Mutational analysis of a nanobody designed against an Oerskovia metallo-endopeptidase

The target was an ImmA/IrrE family metallo-endopeptidase from Oerskovia, and the sequence used may represent one domain of the protein. The site was a mostly helical surface formed by residues near the N-terminus, in the middle of the chain and near the C-terminus, together with a short loop.

Target sequence: MYDLIEHAESLGLGVQFDDLGARHAHIRDDDVVVINDARSYLLQRAALAHECGHRAHRHVHAVGARETRQEWQADEYAANLLFGPGEYARAEGMYGPDIALLARELGVPARLVLAWRRAWSANLSRALLN

Starting nanobody (VHH, 118 residues): QVQLVQSGGGLVQAGGSLRLSCAASVRLSGLFLMGWYRQAPGKQRELVADINILGYTYYADSGKGRFTISRDNAKNTVYLQMNRLKPEDTAVYYCHALSPYGSGTEAWGQGTQVTVSS

Predicted complex (target, then binder):
Amino acid sequence: MYDLIEHAESLGLGVQFDDLGARHAHIRDDDVVVINDARSYLLQRAALAHECGHRAHRHVHAVGARETRQEWQADEYAANLLFGPGEYARAEGMYGPDIALLARELGVPARLVLAWRRAWSANLSRALLN
Amino acid sequence: QVQLVQSGGGLVQAGGSLRLSCAASVRLSGLFLMGWYRQAPGKQRELVADINILGYTYYADSGKGRFTISRDNAKNTVYLQMNRLKPEDTAVYYCHALSPYGSGTEAWGQGTQVTVSS
């Protein structure tokens, strides 16, 4: 957790923890991200990494297609913070391409595995796949 | 965009050491990850090691325990220290970087030959 908090601070975010009921995270007007500490450690890390993604991309409130793109970009950012191509390739080699098994092995929500695979197939070096 | 300039490499006897360097045109704190791939004749390019923006390192099994990746933020440079080199390490080594912003932000160095003679 310290690693993600330091990263968030480098982006100009404060980080606090509180019980947020059903929400994973909340961003205050003073640039403090509040992470729901009633969630598992895995979900708290993923939520903080996701909010780092919004800040790094300088996302503002959006709806519709723009909101969808912003959420996708934030998930891609979060995935790249939490695991890399080497970790992914090792996990896939051991367990195959099953999303649930990969998510468990990588210690992230399945949504982040999907986001990483989308980015990998579209944007990362294809030489690793040949 | 991001430019990567490699230095180091060359011919070395088995058991010897080499240090590869890769200088980036941007601050390392602006890159998700920097690392090293290698490609031997007739083989696919493979990951050797990388270091991410959080400072976590990854090592492929082929170099684990012999290779060390490090960075110098003041010089915008990533290093690969390769010890106890084997003939199997003979390849062209490529520096790689990934930026956190947008598609097509991948960058590659020009490549440097490493040759390990027996």

Residues were numbered sequentially along each chain, without an antibody numbering scheme. All structures and mutational effects came from computation, and none was measured experimentally. Each round was compared with the parent sequence, meaning the best design up to that point.

In the starting model, nanobody CDR1 lay against target Tyr77, Asn80, Leu81 and Pro85. CDR2 reached from target Asp3 and His7 to Gly86, Glu87 and Arg90, while CDR3 touched target Ala56, Tyr77 and Leu124. In the nanobody framework, Asp61 formed a salt bridge with target Arg90, and Lys64 lay near the same positive charge.

Round 1 combined D50S in CDR2 with Y101E in CDR3 and was predicted to weaken binding. Nanobody Asp50 had only grazed target Pro85, whereas Tyr101 had packed against target Ala56. Neither replacement kept a stable contact, although nanobody Asn52 gained a hydrogen bond to the backbone of target Leu81. Loss of the aromatic packing was a plausible cause, but the mutations were not tested separately. Both were discarded.

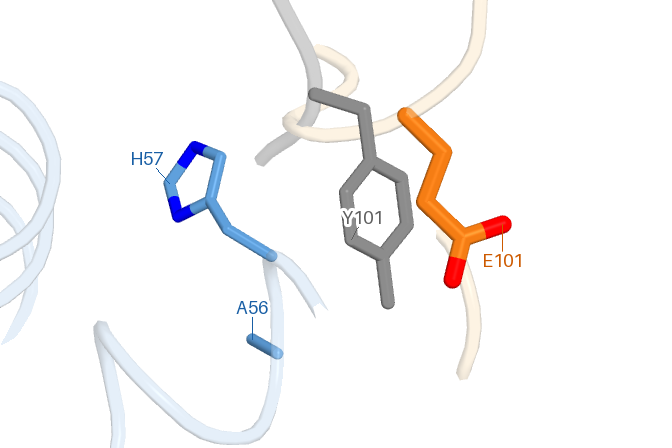
Y101E near target Ala56 and His57, with the old side chain in gray, the new one in orange and target residues in blue. These views use one predicted model apiece and draw its polar contacts as dashes; only those that persist from model to model count as bonds in the text.

In round 2, L54W in CDR2 and L98D in CDR3 gave what was expected to be a much weaker binder. Nanobody Leu54 had rested on target His7 and Leu81, and Leu98 had lightly touched target Asn80. The variant could not be placed reliably on the target, so its contacts were unknown. The bulky indole or the new charge could have been responsible, and neither was retained.

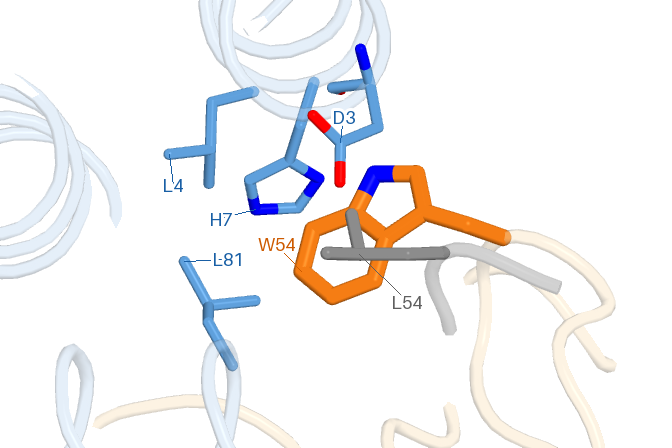
L54W, laid onto the parent pose, with target Asp3, Leu4, His7 and Leu81.

Round 3 tested Y56W in CDR2, which was predicted to be very harmful. Nanobody Tyr56 had both packed against target Asp3 and hydrogen-bonded to it, and no dependable pose emerged with tryptophan. The larger ring lacks the tyrosine hydroxyl and may have been unable to reproduce that pairing. Tyrosine was kept.

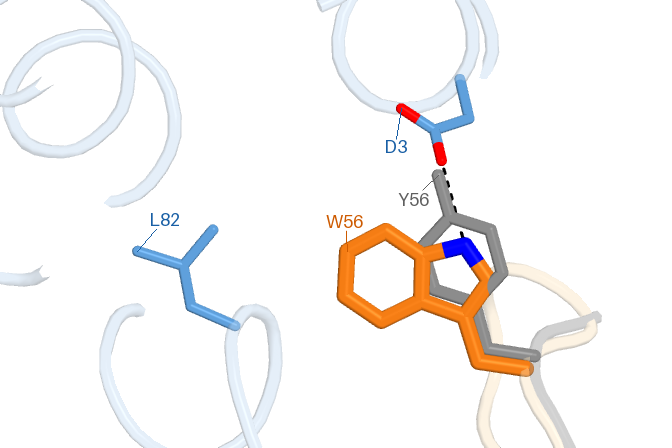
Y56W with target Asp3 and Leu82.

L54I, in round 4, was predicted to weaken binding greatly. The packing of nanobody Leu54 on target His7 and Leu81 gave way to a model too uncertain to interpret. Isoleucine matches leucine in size and hydrophobicity but branches closer to the backbone, which suggested that shape mattered here. The parent sequence was unchanged.

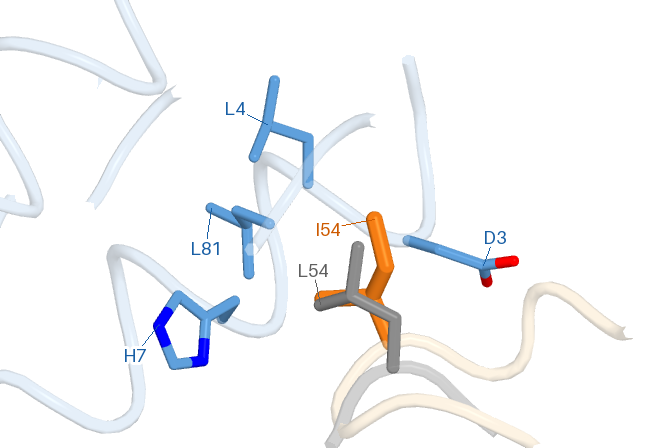
L54I with target Asp3, Leu4, His7 and Leu81.

Round 5 introduced E106W in CDR3 and was predicted to strengthen binding. Nanobody Glu106 had lain against target Leu124, a nonpolar partner with nothing to offer a carboxylate. Tryptophan packed instead on target Trp120, and an aromatic ring probably suited this hydrophobic part of the C-terminal helix better. The E106W variant became the parent sequence.

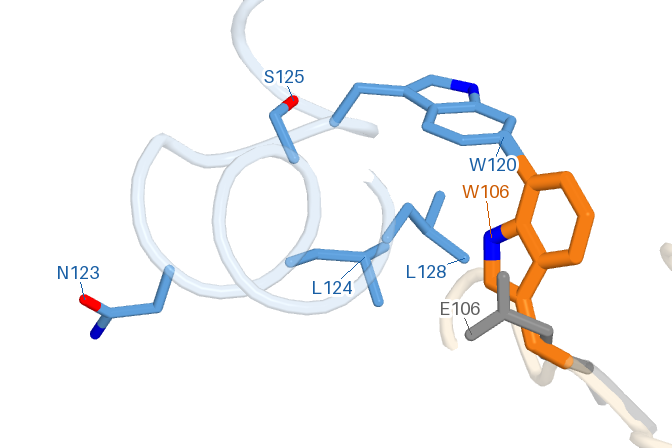
E106W with target Trp120, Asn123, Leu124, Ser125 and Leu128.

Round 6 applied L54I to the new parent sequence, and the product was expected to be a weaker binder. In this background, nanobody Leu54 packed on target Leu4 as well as His7 and Leu81. Isoleucine kept the contacts with His7 and Leu81 but lost Leu4, and nearby nanobody Tyr56 lost its hydrogen bond to target Asp3. The altered branching appeared to shorten the reach of the side chain and disturb the loop, so leucine stayed.

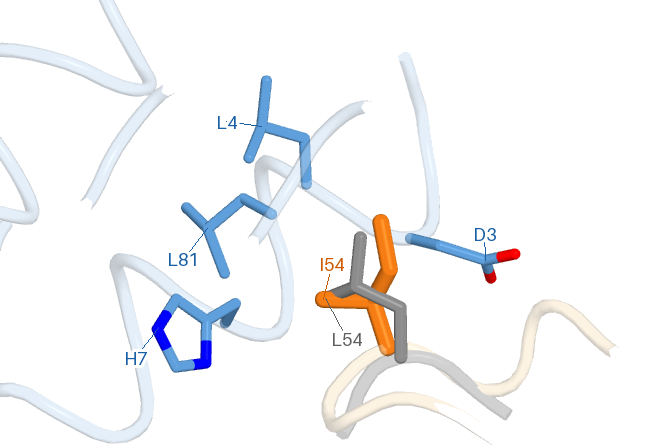
L54I in the Trp106 background, with target Asp3, Leu4, His7 and Leu81.

The CDR2 mutation Y58E, in round 7, was predicted to be harmful. Nanobody Tyr58 had covered target Gly86, Glu87 and Arg90 and hydrogen-bonded to Arg90. Glutamate formed a salt bridge with Arg90 and, like nanobody Asn52, now packed on target Pro85. The ion pair apparently did not make up for the broad surface of the ring, and it may also have brought negative charge too near target Glu87. The mutation was dropped.

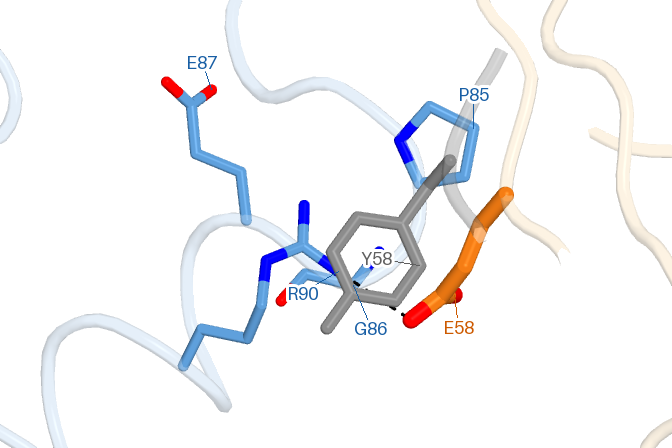
Y58E with target Pro85, Gly86, Glu87 and Arg90.

In round 8, L54R was predicted to weaken binding severely. With the leucine that had packed on target Leu4, His7 and Leu81 replaced, the nanobody had no credible docked position. A long, charged side chain was presumably a poor match for this largely nonpolar patch, and it was not adopted.

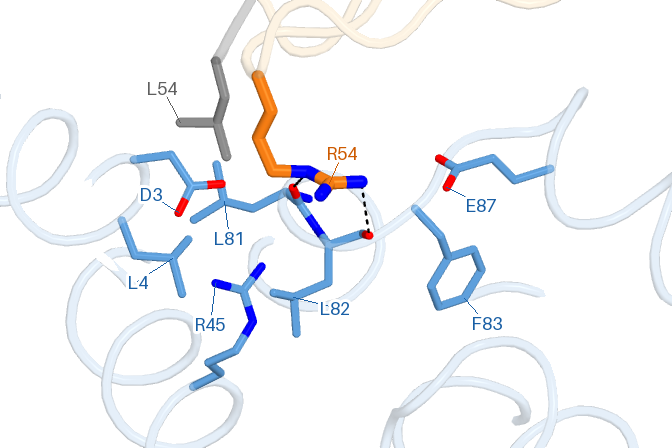
L54R with target Asp3, Leu4, Arg45, Leu81, Leu82, Phe83 and Glu87.

Round 9 paired F32Y in CDR1 with L54H, a combination predicted to be strongly harmful. Nanobody Phe32 had packed on target Tyr77 and Asn80, and Leu54 on target Leu4, His7 and Leu81. Both mutations added polarity at packing positions, and the resulting pose was unreliable. The earlier results at position 54 made histidine a likely contributor, while the effect of F32Y remained unresolved. Neither was carried forward.

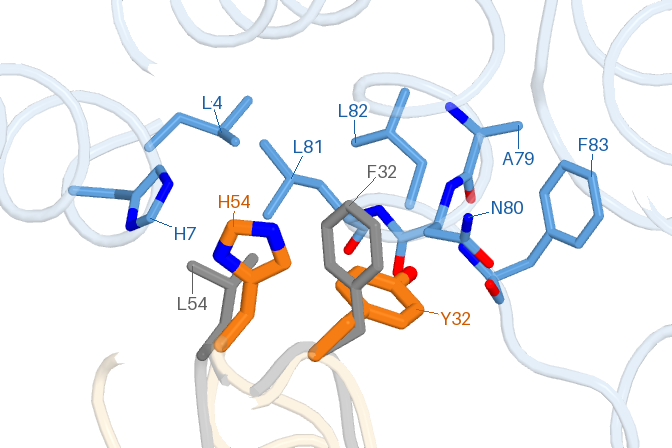
F32Y and L54H, laid onto the parent pose, with target Leu4, His7 and Ala79 through Phe83.

The S99D variant of round 10 was expected to be a far weaker binder. Nanobody Ser99, in CDR3, had made no persistent contact with the target, yet the aspartate variant yielded no trustworthy complex. The contacts did not explain this result, although an effect on loop conformation was possible. Serine was retained.

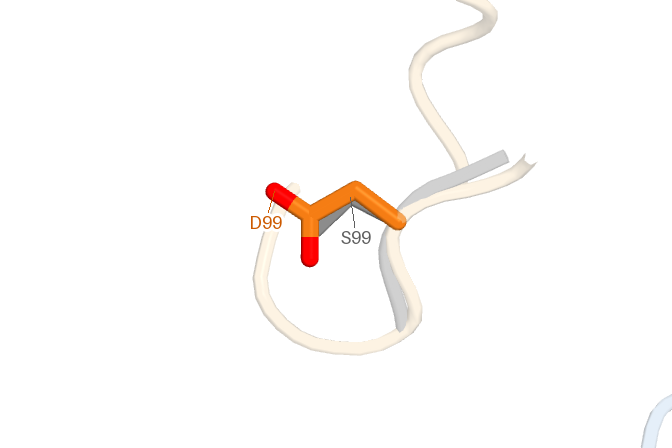
S99D, with no target residue close enough to be drawn.

Round 11 tested N52R in CDR2, which was predicted to strengthen binding substantially. Nanobody Asn52 had made only marginal contact with target Asn80 and Leu81. Arginine hydrogen-bonded to the backbone of target Leu81 and Leu82, packed on Phe83 and formed a salt bridge with Glu87. Its length and guanidinium group seemed well suited to the end of this helix, where backbone carbonyls lay near an acidic side chain. The gain came even though nanobody Ile53 lost contact with target His7 and nanobody Asp50 now sat near the like charge of Glu87. N52R joined E106W in the parent sequence.

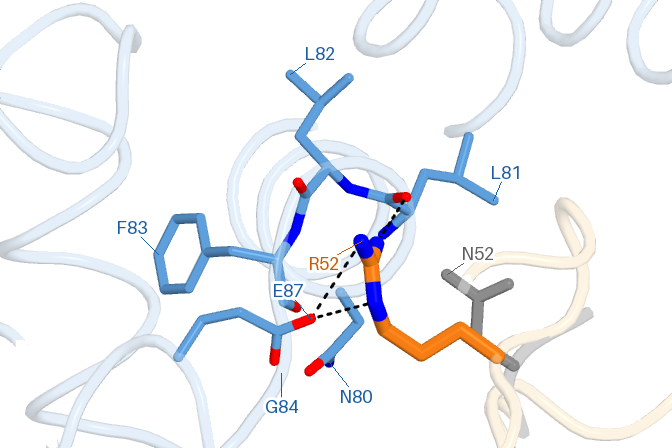
N52R with target Asn80 through Gly84 and Glu87.

In round 12, L33M in CDR1 was predicted to weaken binding. Methionine packed on target Pro85 just as leucine had, and nanobody Asp50 was no longer close to target Glu87. These contacts did not account for the decline, though the greater flexibility of methionine may have played a part. The mutation was set aside.

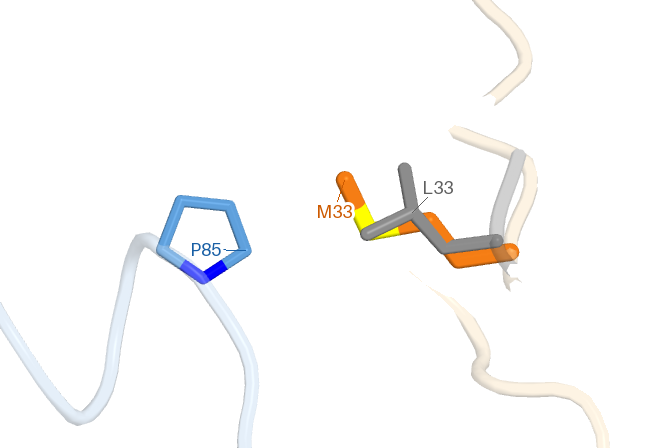
L33M with target Pro85.

Round 13 combined R52H with the CDR3 mutation S103W and was predicted to be highly harmful. Nanobody His52 hydrogen-bonded to the backbone of target Asn80 and Phe83 and packed on Leu81 and Pro85, but the salt bridge with Glu87 was gone. Nanobody Trp103 kept the main-chain hydrogen bond to target Arg126, bonded to Glu76 and packed on Glu76, Asn80, Ala119 and Asn123. Among other shifts, nanobody Phe32 lost target Leu81 and nanobody Leu54 lost target Leu4. The new contacts may not have offset removal of the arginine, although the tryptophan could itself have displaced the nanobody. Both mutations were rejected.

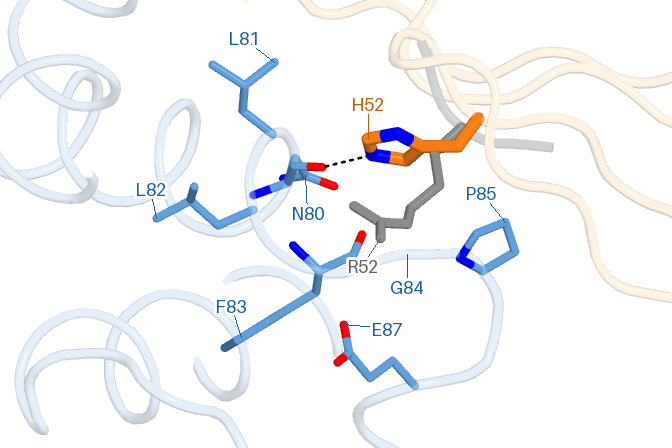
R52H with target Asn80 through Pro85 and Glu87.

R52P alone, in round 14, produced what was expected to be a much weaker binder. Proline, which cannot donate hydrogen bonds, lost the interactions of arginine with target Leu81, Leu82 and Phe83 and only brushed Glu87. Nanobody Leu54 also lost target His7, and Tyr56 lost its hydrogen bond to target Asp3, suggesting a distortion of CDR2. New contacts from nanobody Asp50 to the target Gly86 backbone and from Leu98 to target Asn80 did not appear to compensate. Arg52 remained in place.

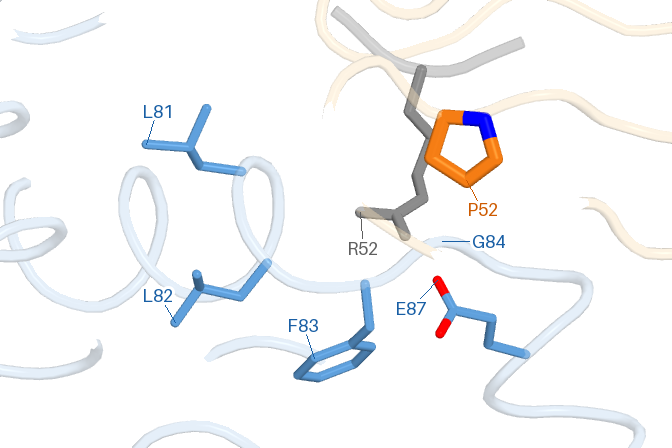
R52P with target Leu81 through Gly84 and Glu87.

In round 15, L33Y in CDR1 and P100A in CDR3 were together predicted to be helpful. Nanobody Tyr33 packed on target Pro85 as leucine had, while Ala100 kept little of the proline's contact with target Tyr77. Elsewhere, nanobody Arg52, Leu98 and Thr105 gained packing on target Glu87, Asn80 and Arg126, respectively, and Asp50 was no longer near Glu87. Nanobody Leu54 lost target Leu4, and Tyr58 lost target Glu87. Stacking of an aromatic ring on Pro85 or a less constrained CDR3 could have supplied the benefit, but neither mutation was isolated. Both entered the parent sequence.

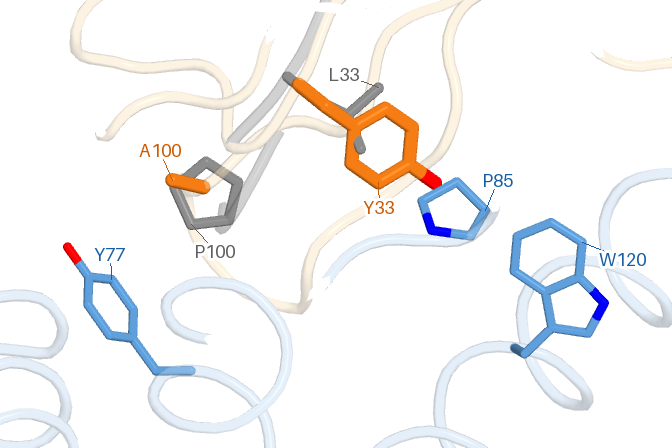
L33Y and P100A with target Tyr77, Pro85 and Trp120.

Round 16 tested L54Q, which was predicted to weaken binding markedly. Nanobody Leu54 had packed on target Asp3, His7 and Leu81. Glutamine kept Asp3 and hydrogen-bonded to the Leu81 backbone, but lost the packing on His7 and Leu81. Nanobody Tyr56 no longer packed on Asp3, and Gly104 and Thr105 lost their contacts with target Asn123 and Arg126, despite new packing on target Trp120 and Pro85 by other residues. A polar amide seemed unable to replace the nonpolar fit of leucine, and the mutation was not kept.

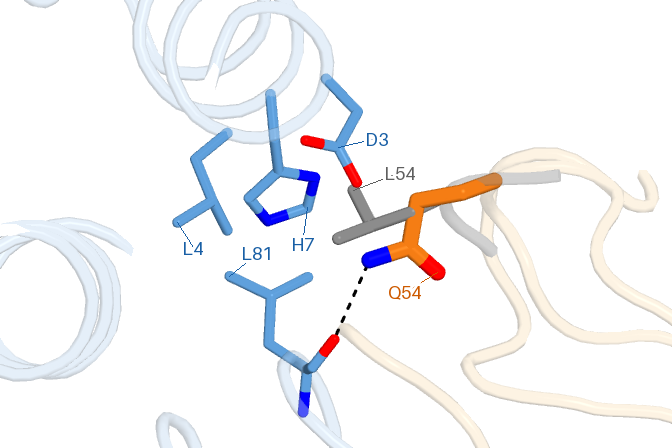
L54Q with target Asp3, Leu4, His7 and Leu81.

The best design overall came from round 15 and carried L33Y, N52R, P100A and E106W. It had a confidently modelled interface and was expected to be a much stronger binder than the starting nanobody.

Final sequence: QVQLVQSGGGLVQAGGSLRLSCAASVRLSGLFYMGWYRQAPGKQRELVADIRILGYTYYADSGKGRFTISRDNAKNTVYLQMNRLKPEDTAVYYCHALSAYGSGTWAWGQGTQVTVSS

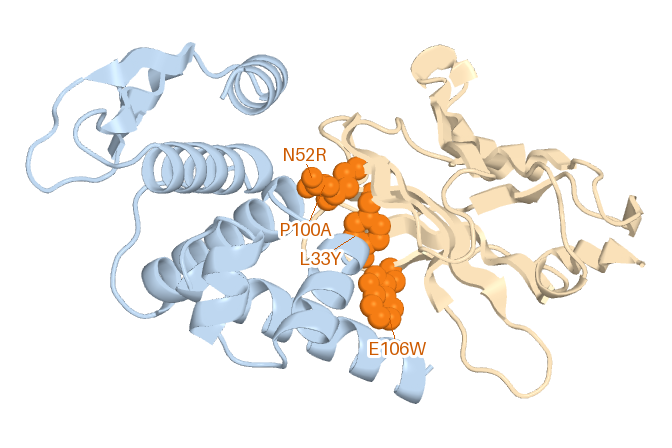
The final complex, with the target in pale blue, the nanobody in pale orange and side chains that differ from the start as orange spheres.

Overall, the predictions favored a binder anchored through CDR2. Arginine at nanobody position 52 gave the largest predicted gain, joining the backbone of target Leu81 and Leu82 to Glu87. Position 54 called for the nonpolar shape of leucine against target His7 and Leu81, and tyrosine was preferred at position 56 against target Asp3 and at position 58 over target Gly86 and Arg90. Tryptophan was favored at position 106, where it finally packed on target Trp120, Asn123 and Leu124, alongside CDR3 main-chain hydrogen bonds to target His57 and Asn123. Nanobody Phe32 and Tyr33 supplied aromatic packing on target Tyr77, Asn80, Leu81 and Pro85, although Tyr33 was assessed only together with Ala100. The predictions argued against removing Arg52, against every replacement tried for Leu54, and against tryptophan at 56, methionine at 33 and acidic residues at 58 or 99. They also cautioned against trading a well-fitted packing surface for a new salt bridge or hydrogen bond.